Nanobody design against an HNH endonuclease signature motif protein

Target, an HNH endonuclease signature motif containing protein from Bacillaceae: MKFYQLKRKKKKHKISEVERDRCKSYFYYGCAYCGLSEIDHFKVNNQKLHLDHVDPSGANDLSNNVPACKSCNSSKGTNSLYSWYLNKSFYRLERYDLLLKWLNEDYKIALE

Starting nanobody, numbered sequentially along the chain: EVQLVESGGGLVQAGGSLRLSCVASGIKYPSFYMAWYRQPPGNERDWVATIGFNRTKYADSVKGRFTVSRDNAKNTLYLQMNSLEPEDTATYYCWDALNEIWGQGTLVTVSS

Predicted starting complex, target first:
Amino acid sequence: MKFYQLKRKKKKHKISEVERDRCKSYFYYGCAYCGLSEIDHFKVNNQKLHLDHVDPSGANDLSNNVPACKSCNSSKGTNSLYSWYLNKSFYRLERYDLLLKWLNEDYKIALE
Amino acid sequence: EVQLVESGGGLVQAGGSLRLSCVASGIKYPSFYMAWYRQPPGNERDWVATIGFNRTKYADSVKGRFTVSRDNAKNTLYLQMNSLEPEDTATYYCWDALNEIWGQGTLVTVSS
């Protein structure tokens, strides 16, 4: 009993396929920052959207992950969301509000 | 396997209404994101409406006329189409994002 529980980490750091779907669904299967759809992203980059850490030093779970296109991920780098996003030409208040709702609360609805 | 079957298409006069259904079968993990697309004769497939996480989004050309909804108990996605115009003539497809599948489509023809 104790060996089994000690070998299994109690913290969940891996986002499941279902949780990934729920996260992407929350953002309309598009980049949380610029709105580029995953379908269109795939046409250009031959890749699906990745879930990227909003705070690079933050948690490894849904509370710190959003779907991002390759361009936004590269542009943001290690910068904070606030300082980076508000200066972007594609900034939209409604997207920023959705990001904050997800990061602060709504990610919990997507948990298994 | 997951299979999507659209129904409810047909011939209707301009100004009329139709309700499309997309019934999903064999679903073990239904996507939180489903969408309607349409392919007008001789044209590319265009996005029409999306439902994800209980939020809906519409192409500008159909806002106020079309309504997407979902009945999770029946595994069915609906598209209510009102005030139909000849430009709405197309084969309508549903899409399930997690399972990456399309239905076979249902033809809608709007006569003047």
């Amino acid at each position: 009993m104790k060996f089994y529980q000690l070998k299994r980490k109690k913290k969940k750091h891996k986002i499941s396929e279902v949780e990934r779907d729920r996260c992407k669904s929350y953002f309309y299967y598009g980049c949380a920052y610029c709105g580029l759809s995953e379908i269109d992203h795939f046409k250009v980059n031959n890749q699906k959207l990745h879930l990227d850490h909003v705070d690079p030093s933050g948690a490894n779970d849904l509370s710190n992950n959003v779907p991002a296109c390759k361009s936004c991920n590269s542009s943001k780098g290690t910068n904070s969301l606030y300082s980076w996003y508000l200066n972007k030409s594609f900034y939209r208040l409604e997207r920023y509000d959705l990001l904050l709702k997800w990061l602060n609360e709504d990610y919990k609805i997507a948990l298994e | 396997e997951v299979q999507l079957v659209e129904s409810g298409g047909g011939l209707v006069q301009a100004g009329g209404s139709l309700r499309l259904s997309c019934v999903a079968s064999g679903i073990k993990y239904p996507s939180f994101y489903m969408a309607w697309y349409r392919q007008p004769p001789g044209n590319e497939r265009d996005w029409v409406a999306t439902i994800g996480f209980n939020r809906t989004k519409y192409a500008d050309s159909v806002k106020g006329r079309f309504t997407v909804s979902r009945d999770n108990a029946k595994n069915t996605l609906y598209l209510q189409m009102n005030s139909l115009e000849p430009e709405d003539t197309a084969t309508y497809y549903c899409w399930d994002a997690l399972n990456e599948i399309w239905g076979q489509g249902t033809l809608v023809t709007v006569s003047s």

All structures and binding changes here come from computer prediction, not from experiment.

1. Q: What does Arg55→Phe do in the nanobody's CDR2? A: It is predicted to weaken binding. Arg55 lies against target Tyr26 and Tyr28, hydrogen bonding to the backbone of the first and to the second. The phenylalanine side chain cannot make such bonds, which may be why the mutant has no reliable pose.

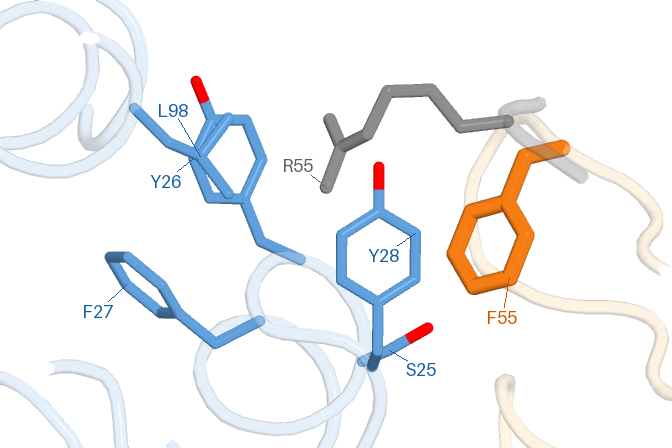
Arg55→Phe near target Tyr26 and Tyr28, with the old side chain gray, the new one orange and target residues blue. Each close-up shows one of several predicted models, with close polar atoms joined by dashes; the text counts only contacts that most of the models share.

2. Q: What about Phe53→Arg, also in CDR2? A: This is computed to be very unfavorable. Phe53 nestles among target Arg22, Ser25, Tyr26 and Ile109. A positive charge probably sits badly beside Arg22 and those nonpolar surfaces, and no clear placement emerges.

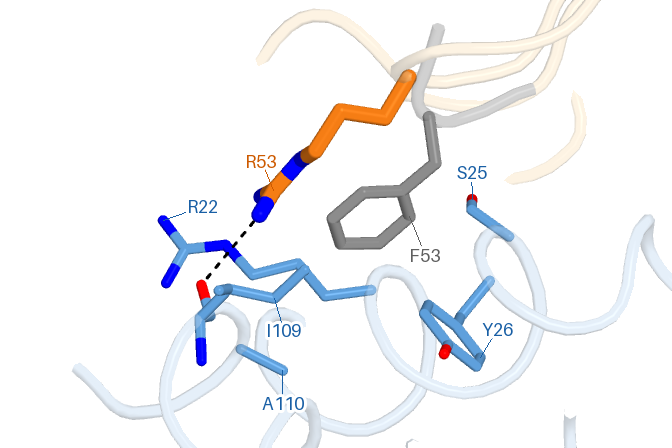
Phe53→Arg with target Arg22, Ser25, Tyr26 and Ile109.

3. Q: How does Tyr33→Val in CDR1 fare? A: It is expected to hurt badly. Tyr33 spans target Ser25, Tyr28 and Tyr29, with a backbone hydrogen bond to Ser25. Valine is likely too short to cover that patch, and the docking becomes uncertain.

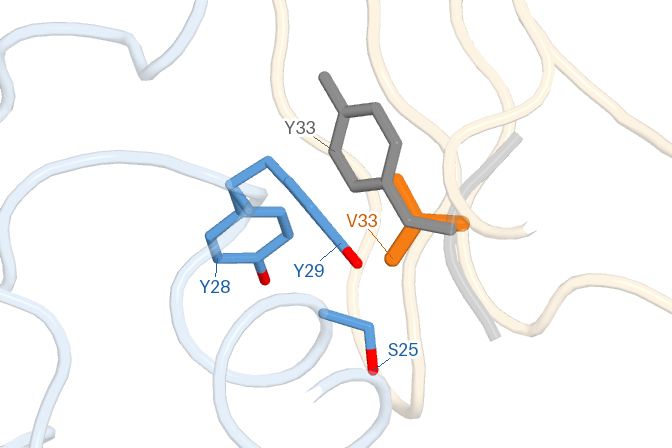
Tyr33→Val with target Ser25, Tyr28 and Tyr29.

4. Q: And its CDR1 neighbor, Phe32→Leu? A: The change is predicted to diminish binding sharply. Phe32 rests on target Arg22, and its backbone bonds to target Asp21. The mutant has no dependable pose, perhaps because leucine lacks a flat ring to lay against arginine.

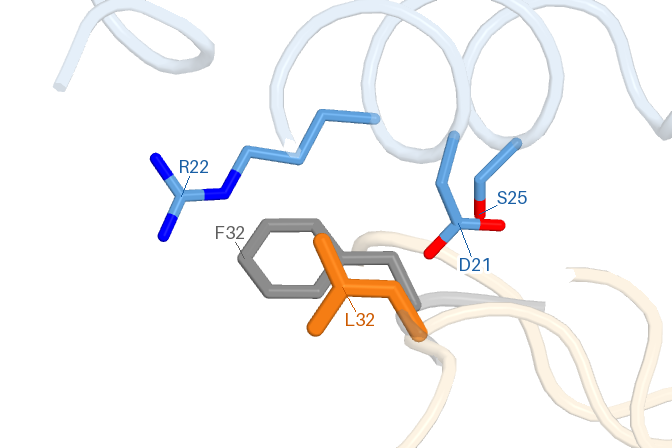
Phe32→Leu with target Asp21, Arg22 and Ser25.

5. Q: What happens with Pro30→Arg and Phe32→Lys together in CDR1? A: The pair is predicted to be harmful. Pro30 has no consistent target contact but may shape the loop, while Lys32 would replace the ring on target Arg22 with a like charge. Either could account for the unsettled pose.

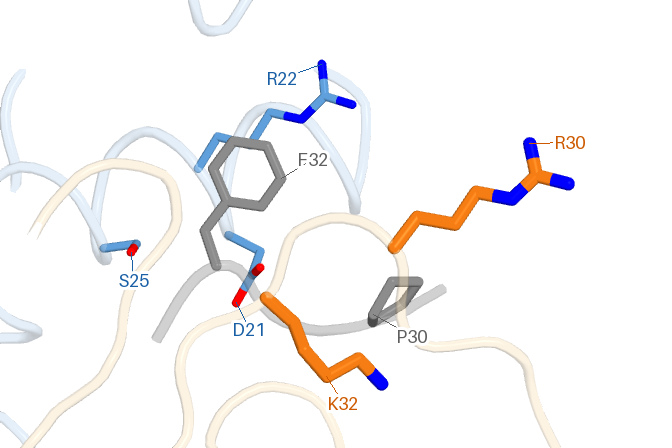
Pro30→Arg and Phe32→Lys with target Asp21, Arg22 and Ser25.

6. Q: Back in CDR2, what does Arg55→Val do? A: It is predicted to weaken binding greatly, and no convincing complex forms. Valine offers neither arginine's hydrogen bonding nor its reach along target Tyr26 and Tyr28, a plausible double loss.

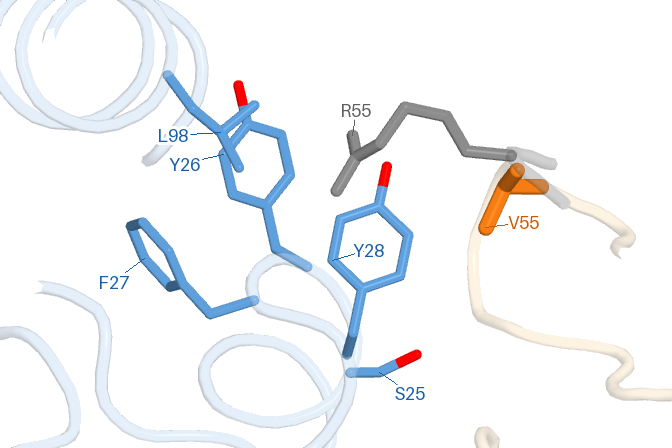
Arg55→Val with target Tyr26 and Tyr28.

7. Q: How do Tyr33→Phe in CDR1 and Leu98→His in CDR3 fare? A: They are predicted to boost binding, and this mutant becomes the parent. Phe33 still covers target Ser25, Tyr28 and Tyr29, though the backbone bond to Ser25 goes. His98 keeps leucine's contacts with target Glu17 and Asp21 and adds a hydrogen bond to Glu17, while nanobody Glu100 gains packing against its salt-bridge partner, target Lys48. A polar residue plausibly suits the acidic patch, but neither change can be credited alone.

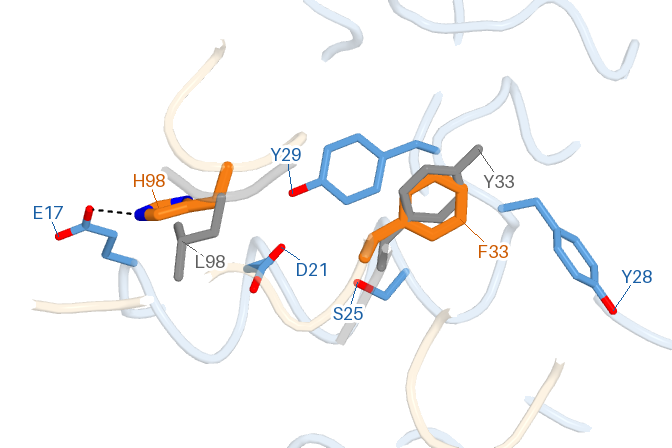
Tyr33→Phe and Leu98→His with target Glu17, Asp21, Ser25, Tyr28 and Tyr29.

8. Q: What of Ser31→Met in CDR1 with Arg55→Tyr in CDR2? A: The combination is computed to be strongly unfavorable. Methionine removes the hydroxyl at a position that hydrogen bonds to target Asp21, and tyrosine replaces the arginine lying along target Tyr26 and Tyr28. With no trustworthy pose, their effects cannot be separated.

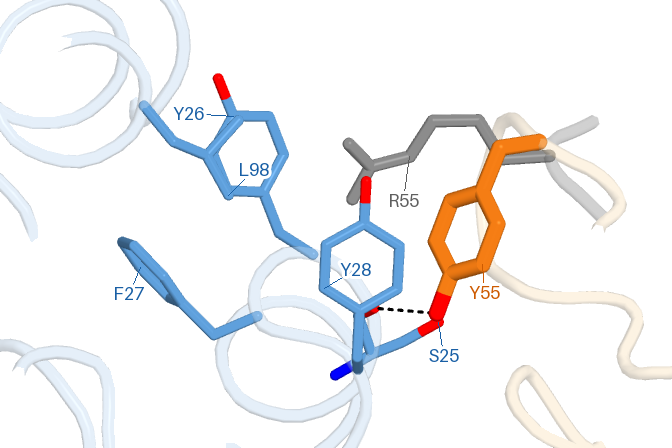
Arg55→Tyr with target Ser25, Tyr26 and Tyr28.

9. Q: What does Lys57→Arg do in CDR2? A: It is expected to help, and it joins the parent. Both residues lean on target Tyr28, so no new contact explains the gain. Arginine's flat, charged tip may simply lie better against the ring.

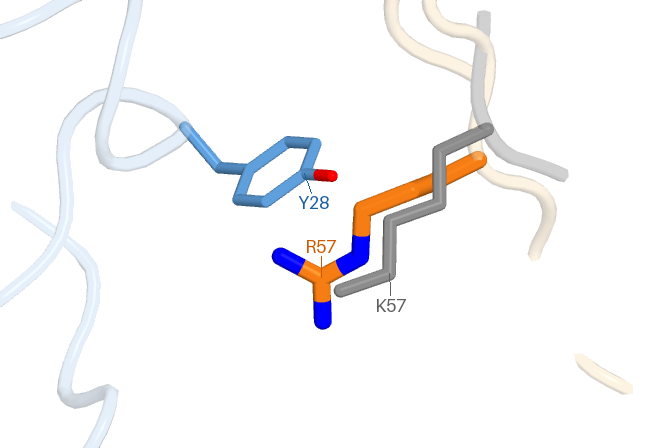
Lys57→Arg with target Tyr28.

10. Q: How does the nanobody take Tyr29→Lys in CDR1? A: This is predicted to be very harmful. In the parent, the tyrosine touches target Val18 and Asp21 and hydrogen bonds to Asp21. Lysine trades these for a salt bridge to target Glu17, and nanobody Ser31 also loses its bond to Asp21. The new charge pair seems a poor substitute.

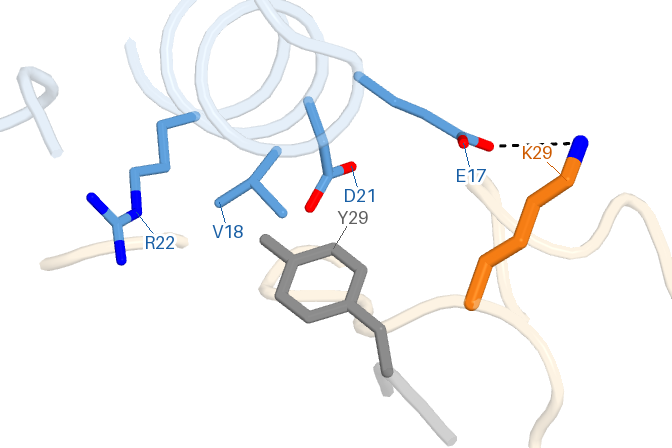
Nanobody Tyr29→Lys with target Glu17, Val18 and Asp21.

11. Q: What about Tyr29→Arg with Phe33→Tyr, both in CDR1? A: They are expected to hurt considerably, leaving the pose unresolved. Tyr33 docked against target Ser25, Tyr28 and Tyr29 in the starting design, so suspicion falls more on Arg29, which removes the ring from target Val18.

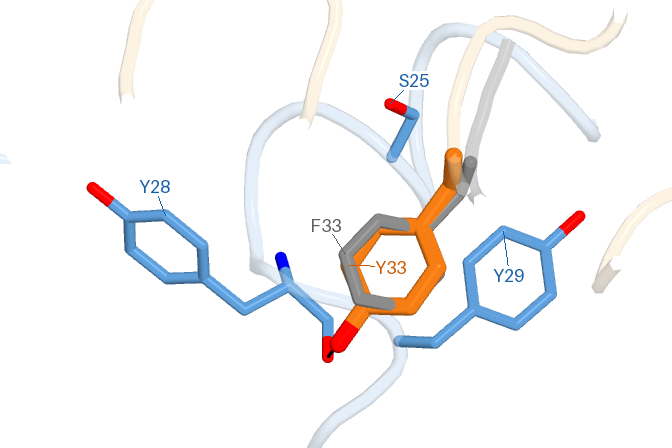
Phe33→Tyr with target Ser25, Tyr28 and Tyr29.

12. Q: And Tyr29→Met in CDR1 with Ala97→Val in CDR3? A: Binding is predicted to weaken markedly, with no credible pose. Methionine lacks the ring and hydroxyl that meet target Val18 and Asp21. Ala97 sits against the target's own Tyr29, where valine might be too bulky. Either or both could matter.

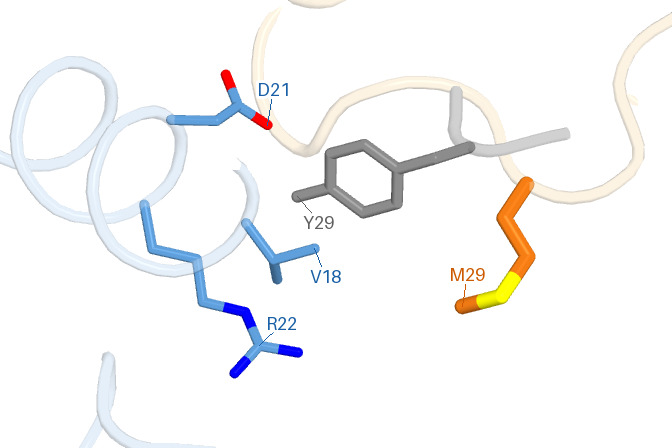
Nanobody Tyr29→Met, laid onto the parent's pose, with target Val18, Asp21 and Arg22.

13. Q: How do Ser31→Asn in CDR1 and Phe53→Tyr in CDR2 fare? A: They are computed to be highly unfavorable, and the nanobody finds no definite placement. Asparagine may not reproduce serine's bond to target Asp21, and tyrosine's hydroxyl may not fit among target Arg22, Tyr26 and Ile109. Neither change is tested alone.

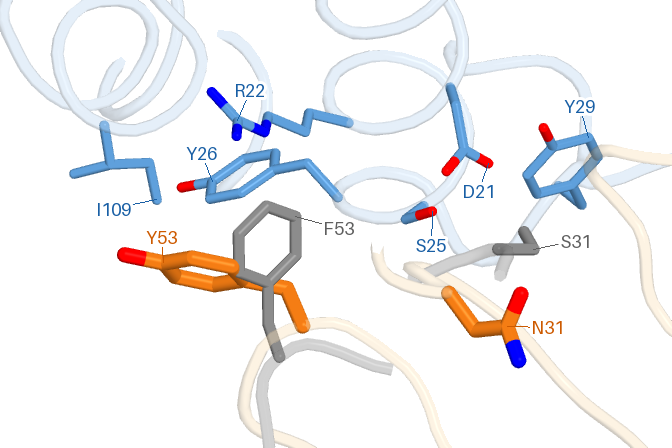
Ser31→Asn and Phe53→Tyr, laid onto the parent's pose, with target Asp21, Arg22, Tyr26 and Ile109.

14. Q: What comes of Arg57→Tyr in CDR2 with His98→Arg in CDR3? A: The pair is predicted to diminish binding severely. Tyr57 gives up the positive charge beside target Tyr28. Arg98 looks complementary to target Glu17 and Asp21 but could be too large. No firm pose is available to settle the cause.

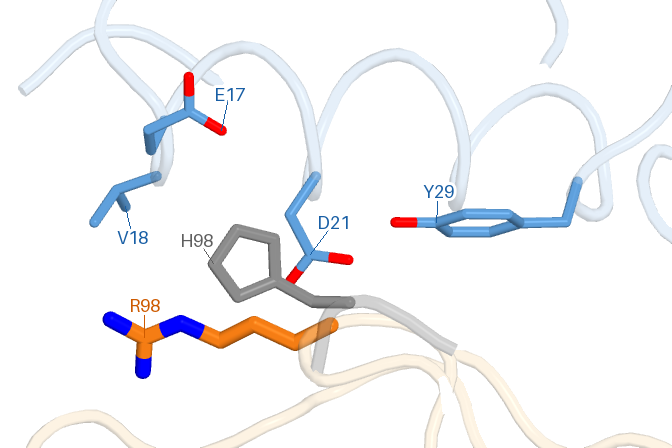
His98→Arg, laid onto the parent's pose, with target Glu17 and Asp21.

15. Q: What about Arg55→Tyr in CDR2 with His98→Lys in CDR3? A: This is predicted to be harmless but no real gain, so the parent stays. Tyr55 keeps contact with target Tyr28 and shifts its packing and hydrogen bond from target Tyr26 to Ser25. Lys98 touches target Asp21 but not Glu17. Nanobody Phe32 gains contacts with target Val18, Asp21 and Ser25, while Ser31 loses its bond to Asp21 and Phe53 leaves Ser25. Tyr55 is thus tolerable here, which hints that Met31 contributed to mutant 8's decline.

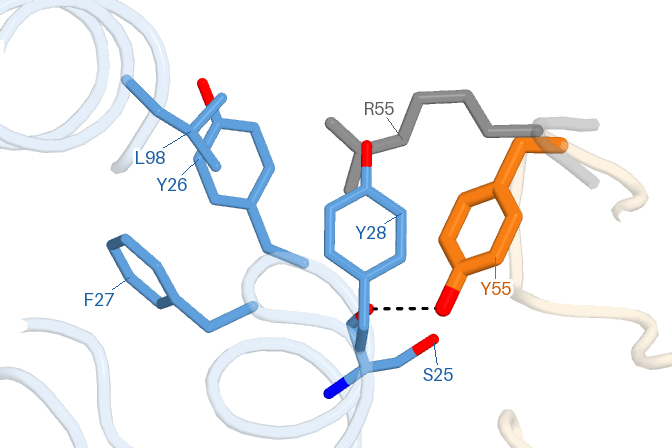
Arg55→Tyr with target Ser25, Tyr26 and Tyr28.

16. Q: How do Phe53→Arg in CDR2 and Ala97→Arg in CDR3 fare? A: They are expected to hurt greatly, and no reliable complex appears. Arg53, next to target Arg22, was already very unfavorable alone and may be explanation enough. The effect of Arg97 beside target Tyr29 remains unknown.

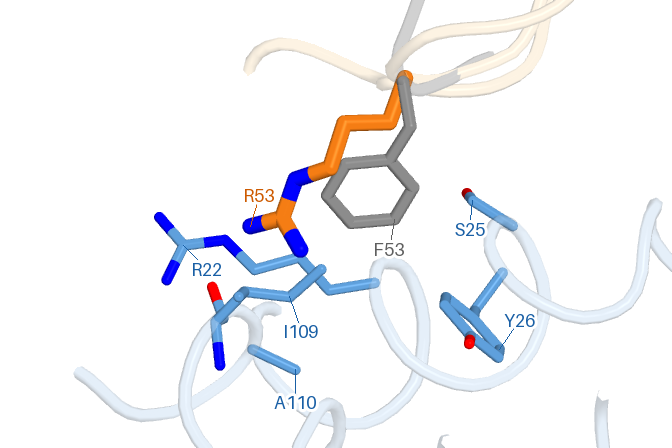
Phe53→Arg, laid onto the parent's pose, with target Arg22, Tyr26 and Ile109.

17. Q: What do Phe32→Trp in CDR1 and Glu100→Asp in CDR3 do? A: They are predicted to strengthen binding, and both enter the parent. Trp32 retains the backbone bond to target Asp21 and the contact with target Arg22, and Asp100 retains the packing and salt bridge with target Lys48. Unchanged contacts leave the gain unexplained, though a broader ring might cover Arg22 better.

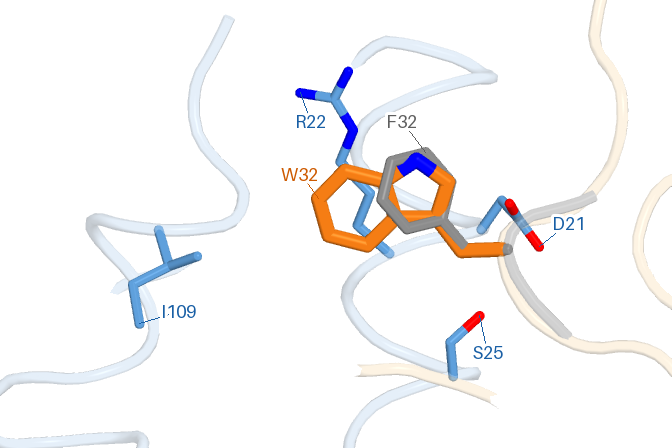
Phe32→Trp with target Asp21 and Arg22.

18. Q: What about Gly52→Thr in CDR2 with His98→Leu in CDR3? A: The mutant is computed to be unfavorable. Gly52 has no lasting target contact, whereas Thr52 touches target Tyr28 and bonds to the backbone of target Ser25. Leu98 meets target Glu17 and Asp21 as histidine does. The contacts do not explain the decline; threonine may strain the loop, or leucine may suit the acids less well.

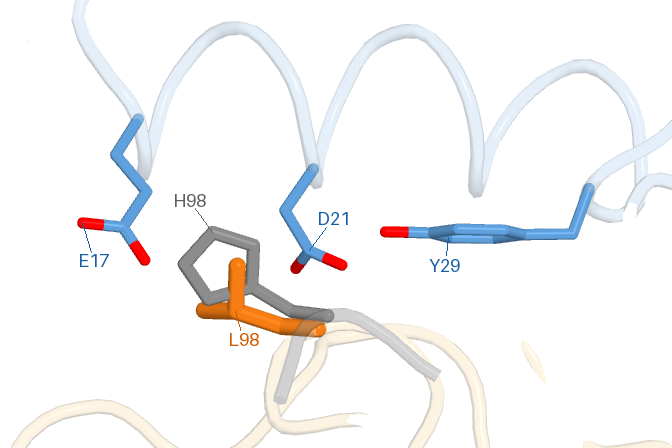
His98→Leu with target Glu17 and Asp21.

19. Q: And Trp32→Phe in CDR1 with Gly52→Thr in CDR2? A: Binding is predicted to weaken substantially. Thr52 presses on target Ser25 and Tyr28. Phe32 touches target Val18, Asp21 and Arg22, and its backbone bond moves from Asp21 to Ser25. Nanobody Phe53 swaps packing on Ser25 for a backbone bond and reaches target Ala110, and Asn54 reaches target Ile109. However, Ser31 loses target Asp21 and Tyr37 loses target Ile39. The nanobody seems to shift, possibly pushed by Thr52, though that change is never isolated.

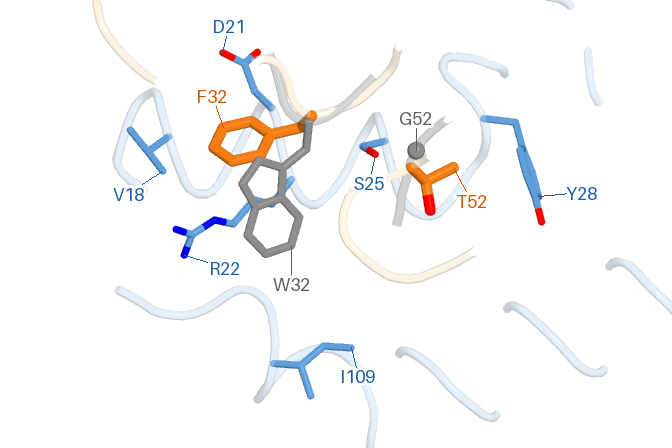
Trp32→Phe and Gly52→Thr with target Val18, Asp21, Arg22, Ser25 and Tyr28.

The best design is mutant 17, carrying Phe32→Trp, Tyr33→Phe, Lys57→Arg, Leu98→His and Glu100→Asp. Its interface is modelled with confidence, and it is predicted to bind far better than the start.

Final sequence: EVQLVESGGGLVQAGGSLRLSCVASGIKYPSWFMAWYRQPPGNERDWVATIGFNRTRYADSVKGRFTVSRDNAKNTLYLQMNSLEPEDTATYYCWDAHNDIWGQGTLVTVSS

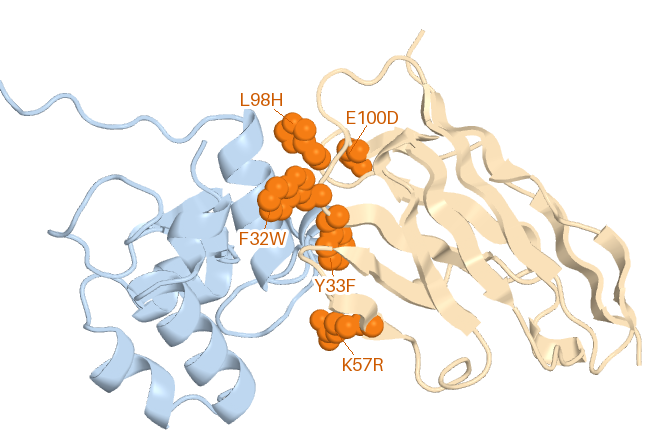
The final complex, with the target pale blue, the nanobody pale orange and side chains that differ from the start as orange spheres.

What does this target want from a binder? The predictions favor aromatic side chains along the helix running from target Glu17 to Tyr26 and the loop after it: nanobody Tyr29 on target Val18, Trp32 on Arg22, Phe33 across Ser25, Tyr28 and Tyr29, and Phe53 among Arg22, Tyr26 and Ile109. Beside target Tyr28 they favor arginine at nanobody position 57 and a long hydrogen-bonding side chain at 55, arginine or, in one combination, tyrosine.

The favored design also sets Ser31 and His98 against target Asp21, pairs Asp100 with target Lys48, and covers target Ile39 with Tyr37, Trp95 and Trp102.

The predictions argue against replacing the aromatic rings with aliphatic or positively charged side chains, especially near target Arg22. Enlarging Ser31, Gly52 or Ala97 also looks risky, though each was tried only alongside another change. A new salt bridge or extra contacts do not by themselves bring stronger predicted binding.